The starting design is a helical minibinder of 89 residues, set against a PadR family transcriptional regulator from Streptomyces.

Target: MTTEATDEEPPAAWLRGVIELAAAAVLAEGDRHGYAVAQRLNEAGFGRLRGGVLYPVLARLESEGVLSSTWAAGEGGPGRKVYTLTADGERWLASQNARWGRFAARMDQLLSSTVEEGRTR

Starting design: DDFYEELYQQLDDFAFQFVFLMVDYFEDNHPEQLDRFKRDIRQLMRDSGGRITHRALMRFLRRNYRDELRGLRRENADNEEIMALFALD

Computed backbone of the complex, before any changes:
């Protein structure tokens, strides 16, 4: 039987390197509580984030001023901590997005050039 | 399955975070007990009328999962945000 070609989840080492950027990108789409961030990242193909990863990342982004949060008391439902991307966070994210584009292009170049050179000789 | 979706609807934010961390702890240290833990949490939700506070959850855990709770605390002793969850009343 032919193995399906896709492993849609990134390697864990890669995820560790980008999780703050990814979480901020999710919150650029709109304010969310922490579980909703994890749900959105799972939908994006990052897999189920563990609570021991998710919540410290959100806390660190808040301590750095990238996010802010408010406590929404639960009228008729549970209380929620809602995260918001700050104005500083928006600027930070835009800068990181540009840097990511250059990083990704460099990696693509290295990977493609290695295959081409290895085969022409 | 629907476990986290059920929790999300009925636990306040801090209680939800704590159960999320406990599931991770069980997966790492006592995977054979995970289904029992989830069943106990579902029963606690039913017994509480569908809303669980952080205080009620901690009382249940101290009574029924004391060693696991201590283990989780020990594993996260350097994480200030997680340690604050243990102090909520």
């Amino acid at each position: 039987m032919t193995t399906e070609a896709t492993d849609e989840e990134p390697p864990a080492a890669w995820l560790r390197g980008v999780i703050e950027l990814a979480a901020a990108a999710v919150l650029a789409e709109g304010d969310r509580h922490g579980y909703a961030v994890a749900q959105r990242l799972n939908e994006a193909g990052f897999g189920r984030l563990r609570g021991g990863v998710l919540y410290p990342v959100l806390a660190r982004l808040e301590s750095e001023g990238v996010l802010s949060s408010t406590w929404a008391a639960g009228e008729g439902g549970p209380g929620r901590k809602v995260y918001t991307l700050t104005a500083d966070g928006e600027r930070w994210l835009a800068s990181q997005n540009a840097r990511w584009g250059r990083f990704a292009a460099r990696m693509d170049q290295l990977l493609s050039s290695t295959v081409e050179e290895g085969r022409t000789r | 399955d629907d476990f986290y979706e059920e929790l999300y609807q009925q636990l306040d934010d801090f209680a939800f975070q704590f159960v999320f961390l406990m599931v991770d702890y069980f997966e790492d240290n006592h995977p054979e007990q995970l289904d029992r833990f989830k069943r106990d949490i579902r029963q606690l939700m039913r017994d509480s009328g569908g809303r669980i506070t952080h205080r009620a959850l901690m009382r249940f855990l101290r009574r029924n999962y004391r060693d696991e709770l201590r283990g989780l605390r020990r594993e996260n002793a350097d994480n200030e945000e997680i340690m604050a969850l243990f102090a909520l009343d």

The binder's second helix supplies most of the contacts. It runs from the target's W71 and K81, past Y35 and Y55, to a loop bearing R48 and R50, which pair with the binder's D24, E27 and D28. The first helix meets the target's H33, Y35, Q39 and R80, and the sixth touches A59. All structures and binding outcomes here are computed, with no experiment behind them. Each step alters the binder and is compared with the reference, the best design so far.

## Step 1: F14L

F14, in the second helix, rests on the target's W71. Following F14L, the binder is predicted to bind about as strongly as before. Leucine makes no steady contact, so the aromatic pairing seems dispensable in this setting. The starting design remains the reference.

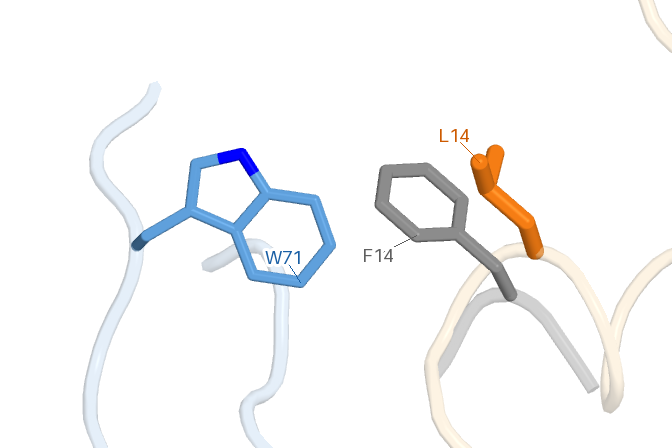
F14L beside the target's W71, with the old side chain gray, the new one orange and target residues blue. These views use one predicted model apiece and draw its polar contacts as dashes; the description keeps to bonds found in a majority of the models.

## Step 2: F16W

F16, in the same helix, lies against the target's Y35. Of the reference and the F16W variant, the better predicted binder is the reference. The variant cannot be placed with confidence, perhaps because the larger indole ring fits poorly here.

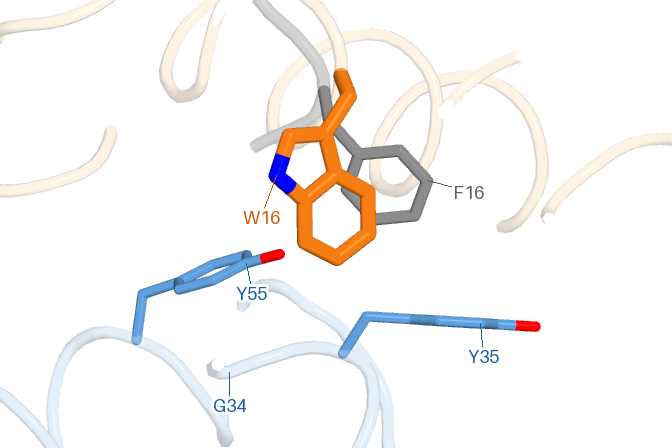
F16W with the target's G34, Y35 and Y55.

## Step 3: Y8I+F20W

Y8, in the first helix, touches the target's H33, Y35 and R80, with hydrogen bonds to H33 and, through backbone, R80. F20, in the second, covers the target's G51 and Y55. Y8I+F20W likely gives a better binder and becomes the reference. I8 packs only against H33, while W20 adds the target's Y35, A38 and R50. A broad ring plausibly suits the surface that glycine leaves open, but neither replacement can be credited alone.

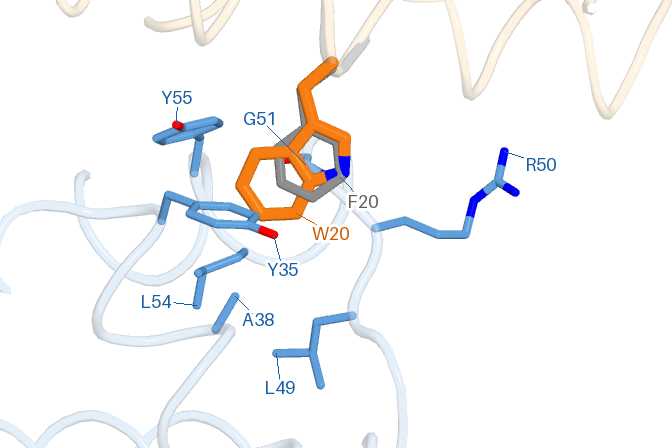
F20W among the target's Y35, A38, R50, G51 and Y55.

## Step 4: D13E

D13, early in the second helix, contacts the target's W71, R80 and K81 and shares a backbone hydrogen bond with G79. For the D13E variant, predicted binding strength grows, and the replacement is kept. Glutamate gives up the G79 bond, retains W71 and K81, and forms a salt bridge with R80. Its extra methylene probably positions the charge better in this basic patch.

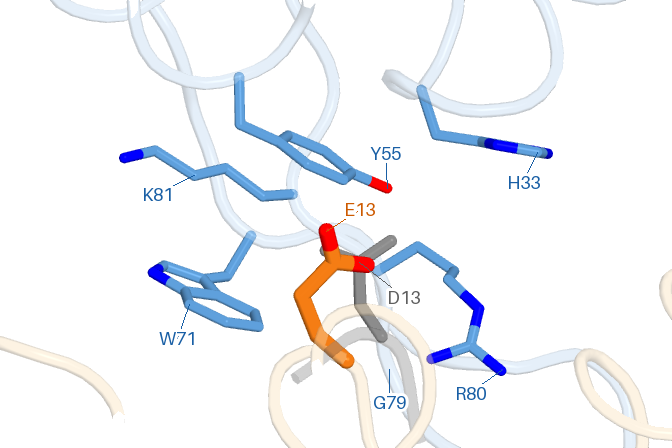
D13E with the target's W71, G79, R80 and K81.

## Step 5: Q9P

Q9, in the first helix, grazes the target's G77, P78 and R80. The model suggests that Q9P lowers affinity. Proline still brushes P78 and R80, and a few contacts even appear elsewhere. The cost may lie in the helix itself, since proline lacks the amide hydrogen that helical bonding needs.

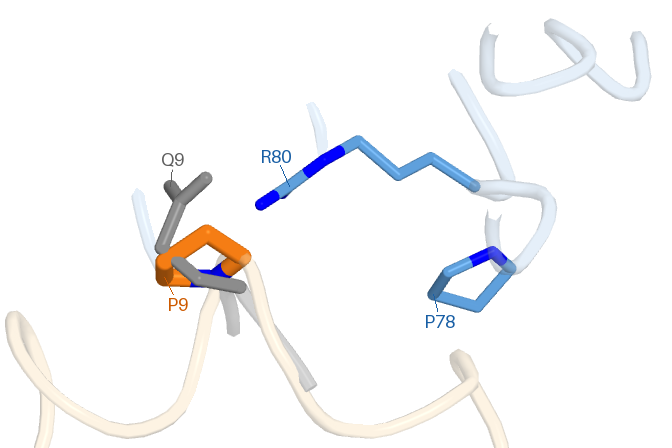
Q9P near the target's P78 and R80.

## Step 6: E81T

The binder's E81, in the sixth helix, sits on the target's Y55, P56 and A59. The modeled complex suggests that E81T tightens binding, and it joins the reference. Threonine touches the same three residues. A small, uncharged side chain presumably suits this largely nonpolar patch better than a carboxylate does.

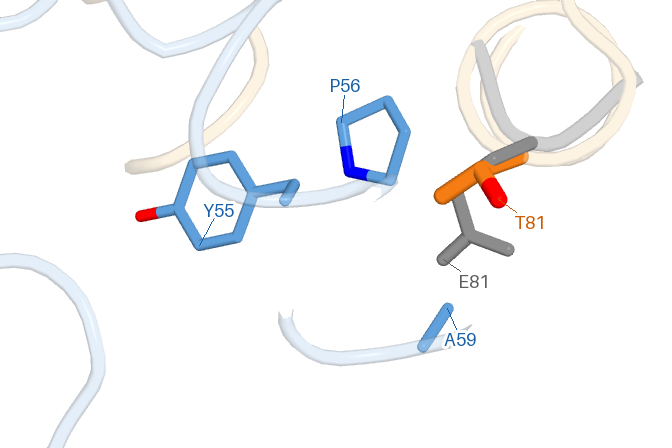
E81T against the target's Y55, P56 and A59.

## Step 7: W20Y

W20 spans the target's Y35, A38, R50, G51 and Y55. Following W20Y, predicted binding is about as strong as before. Tyrosine loses A38 and Y55 but forms a hydrogen bond to the target's L49 backbone, which may offset the smaller ring. Tryptophan stays.

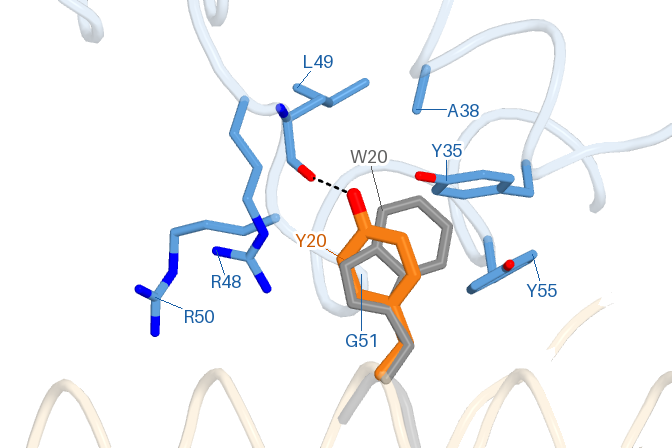
W20Y with the target's Y35, A38, L49, R50, G51 and Y55.

## Step 8: L11A

L11, in the loop between the first two helices, makes a backbone hydrogen bond with the target's R80. Between the reference and L11A, neither is the better predicted binder. Alanine preserves the bond, suggesting that the side chain matters little. Leucine is retained.

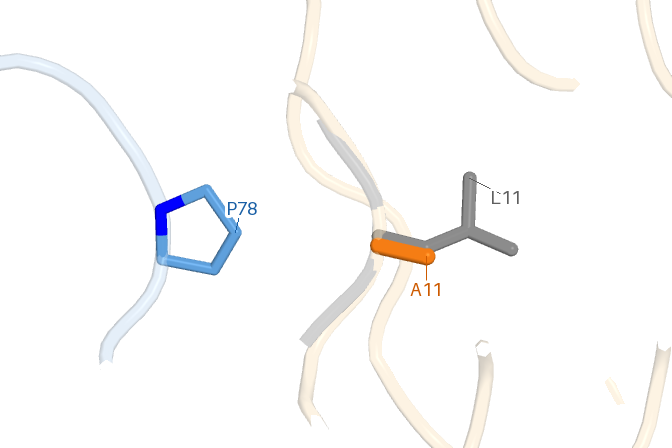
L11A near the target's P78.

## Step 9: F16W

F16 still leans on the target's Y35, now in a reference carrying four replacements. Here F16W likely makes a far poorer binder. Tryptophan does reach Y35 this time, so the contacts alone do not explain the loss. Crowding is a possibility.

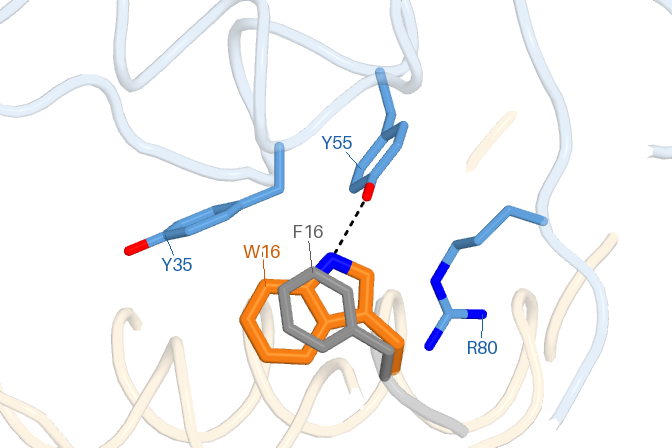
F16W with the target's Y35, Y55 and R80.

## Step 10: D12N

D12, in the loop before the second helix, only skims the target's P78 and R80. For the D12N variant, predicted binding weakens. Asparagine makes the same faint contacts, so the missing negative charge near R80 may be responsible.

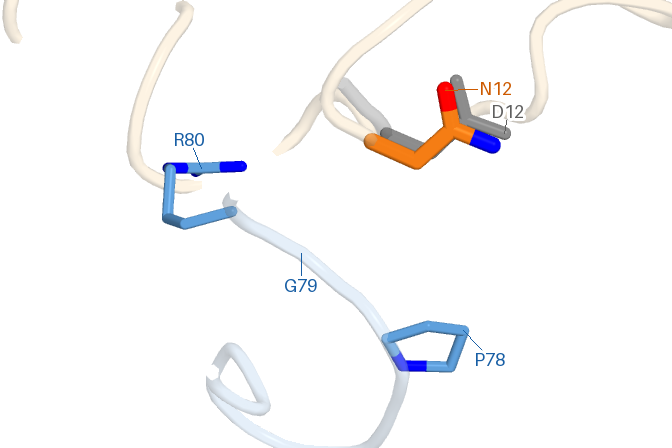
D12N beside the target's P78, G79 and R80.

## Step 11: Q9F+E13D

Q9 brushes the target's G77 and P78. E13 lies against the target's W71 and K81, pairs with R80 and hydrogen-bonds to the K81 backbone. The model suggests that Q9F+E13D leaves affinity far lower. F9 makes only glancing contact, while D13 keeps W71 and the salt bridge but loses K81. The shorter reach may hurt, in line with step 4, though F9 could share the blame.

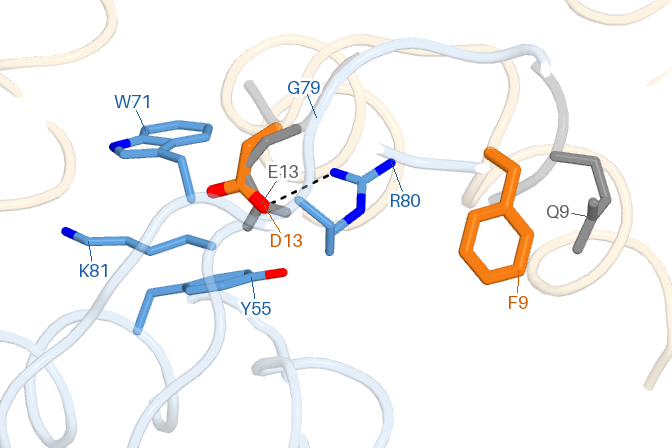
E13D and Q9F with the target's W71, G79, R80 and K81.

## Step 12: E5S+E13A

E5, in the first helix, hydrogen-bonds to the target's Q39, and E13 engages W71, R80 and K81. In the modeled complex, E5S+E13A greatly loosens binding. S5 has no steady partner. A13 touches W71 and makes a backbone bond with G79, but loses R80 and K81. The missing salt bridge is a plausible cause, although this step cannot separate the two replacements.

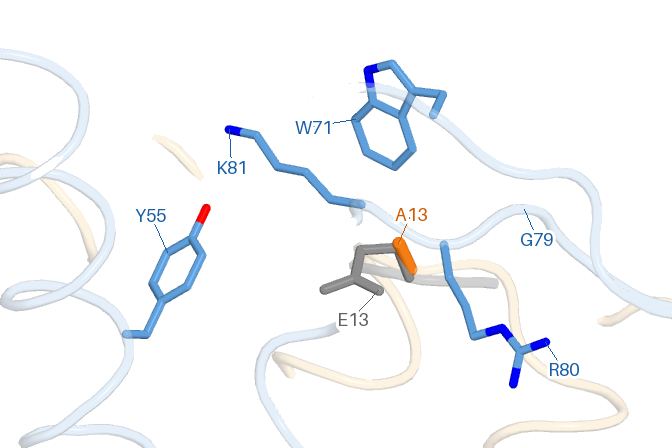
E13A with the target's W71, G79, R80 and K81.

## Step 13: Q17M

Q17, in the second helix, packs against the target's Y55. Following Q17M, the binder is expected to bind more weakly. Methionine keeps that contact, but the binder's T81 loses Y55 and E13 loses its bond to the target's K81 backbone. The long side chain may unsettle its neighbors.

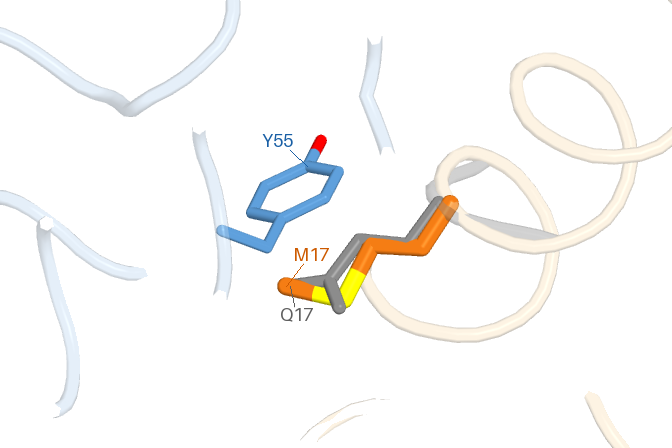
Q17M against the target's Y55.

## Step 14: E13R

E13 holds its carboxylate beside the target's R80 and K81. Of the reference and the E13R variant, the reference is by far the better predicted binder. No reliable bound arrangement emerges for the variant, probably because arginine brings positive charge to an already positive patch.

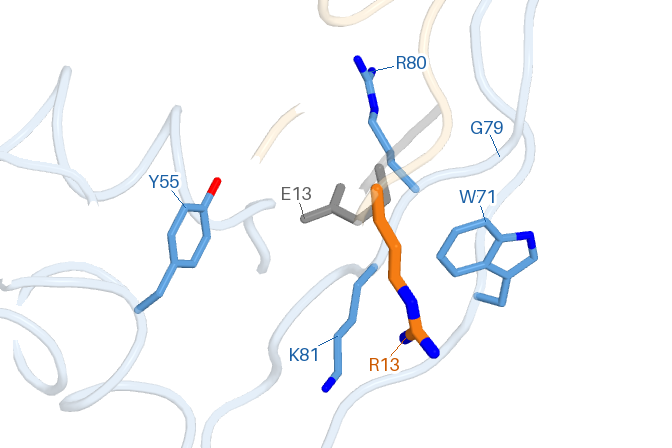
E13R with the target's W71, R80 and K81.

## Step 15: F14L

F14 continues to rest on the target's W71. In the present reference, F14L likely gives a poorer binder. As in step 1, leucine finds no lasting contact, yet now there is a cost. The ring's value seems to depend on the surrounding interface, in a way the contacts do not explain.

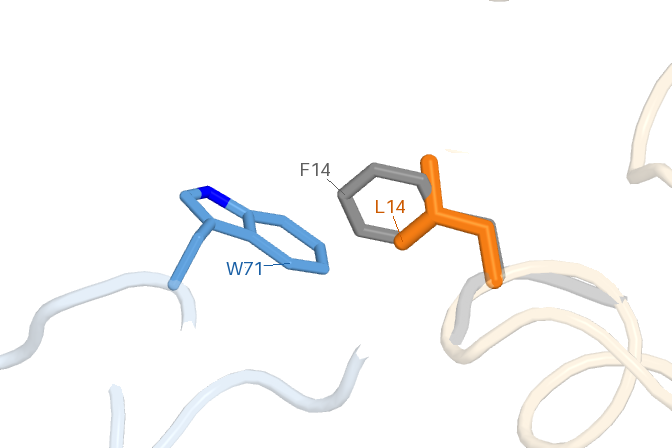
F14L next to the target's W71.

## Step 16: D24L

D24, in the second helix, forms a salt bridge with the target's R48, lies against R50 and hydrogen-bonds to the G51 backbone. For the D24L variant, predicted binding strength falls sharply. The model cannot seat it with confidence. Leucine can neither pair with arginine nor accept a hydrogen bond, which likely removes an anchor.

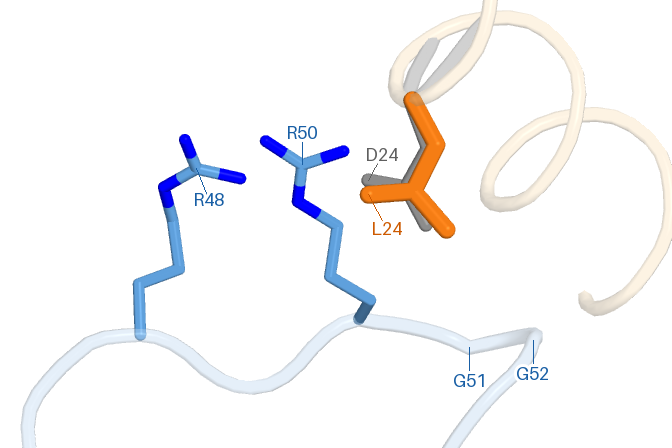
D24L laid onto the reference's pose, with the target's R48, R50, G51 and G52.

## Step 17: D12Y

D12 sits at the fringe of the target's P78 and R80. The model suggests that D12Y reduces affinity. Tyrosine settles on P78, while the binder's R51 loses its own contact there. As with asparagine, the loss of negative charge may be what counts.

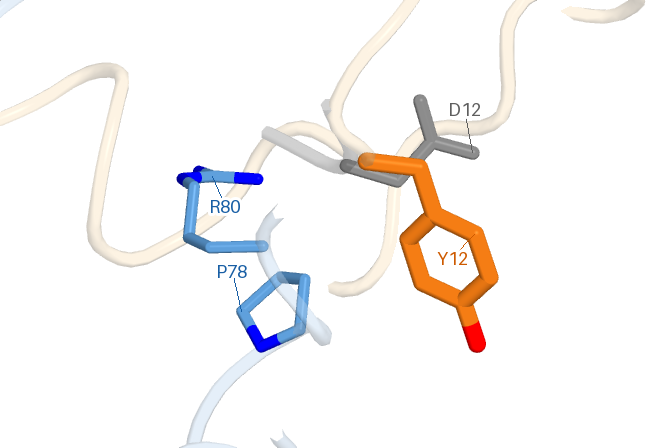
D12Y near the target's P78 and R80.

## Step 18: Q17L

Q17 abuts the target's Y55. The modeled complex suggests that Q17L leaves binding essentially unchanged. Leucine also meets Y55, a contact that the binder's L85 gains and W20 loses. Set beside methionine, this suggests that shape matters more here than polarity. Glutamine stays.

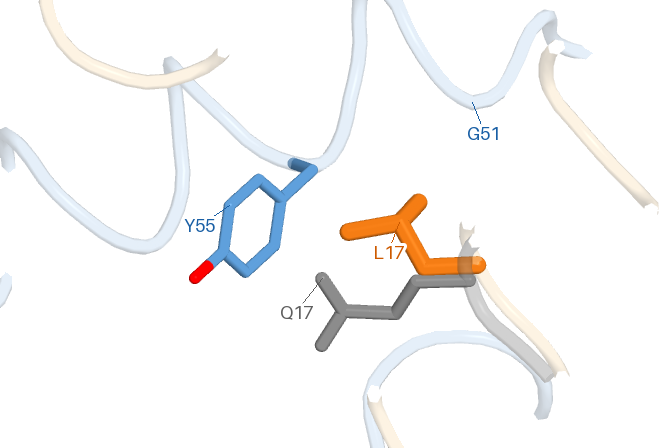
Q17L with the target's G51 and Y55.

## Step 19: E5S

E5 makes a hydrogen bond with the target's Q39. Following E5S alone, the binder is predicted to bind about as well as before, and the reference stands. Serine has no steady contact, so this bond appears expendable. That points to E13A as the likely main cause of the loss in step 12.

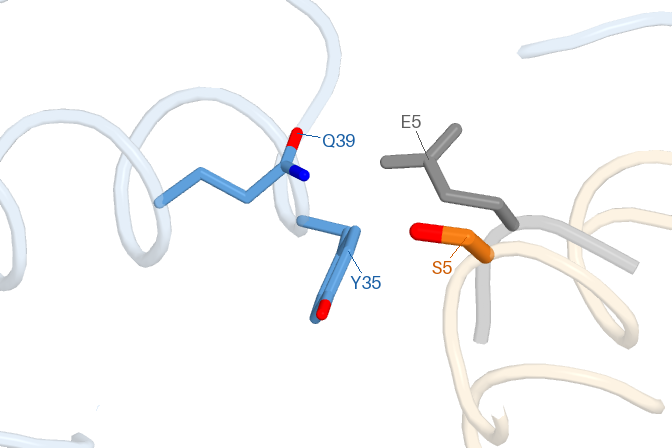
E5S near the target's Y35 and Q39.

## What the target asks of a binder

The best design carries Y8I+D13E+F20W+E81T and is predicted to bind far better than the starting design, with a confidently modeled interface.

Final design: DDFYEELIQQLDEFAFQFVWLMVDYFEDNHPEQLDRFKRDIRQLMRDSGGRITHRALMRFLRRNYRDELRGLRRENADNETIMALFALD

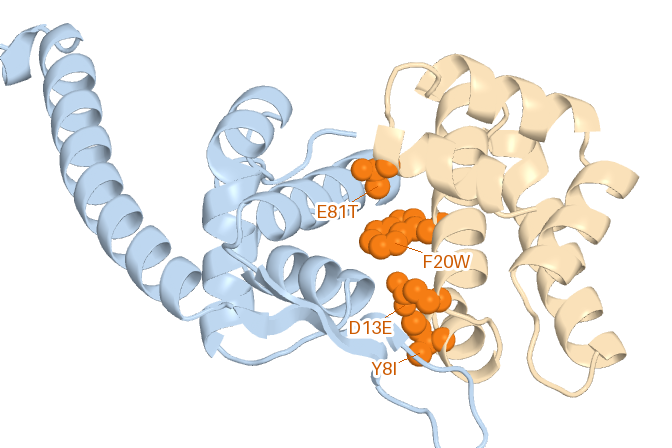
The whole final complex, with the target pale blue, the binder pale orange and the side chains that differ from the start as orange spheres.

The predictions favor a second helix anchored by two acids: glutamate at binder position 13, facing the target's R80 and K81, and aspartate at 24, facing R48 and the G51 backbone. Between them they favor phenylalanine at 14 against the target's W71, phenylalanine at 16 against Y35, glutamine or leucine at 17 against Y55, and tryptophan or tyrosine at 20 over G51. Beyond that helix, they prefer threonine to glutamate at 81, on the target's Y55, P56 and A59, and aspartate at 12 despite its faint contacts. Positions 5 and 11 tolerate smaller side chains, while the separate value of isoleucine at 8 is unknown.

The predictions argue most strongly against arginine at 13, leucine at 24 and tryptophan at 16. They also disfavor proline at 9, methionine at 17 and loss of the acid at 12 or 13.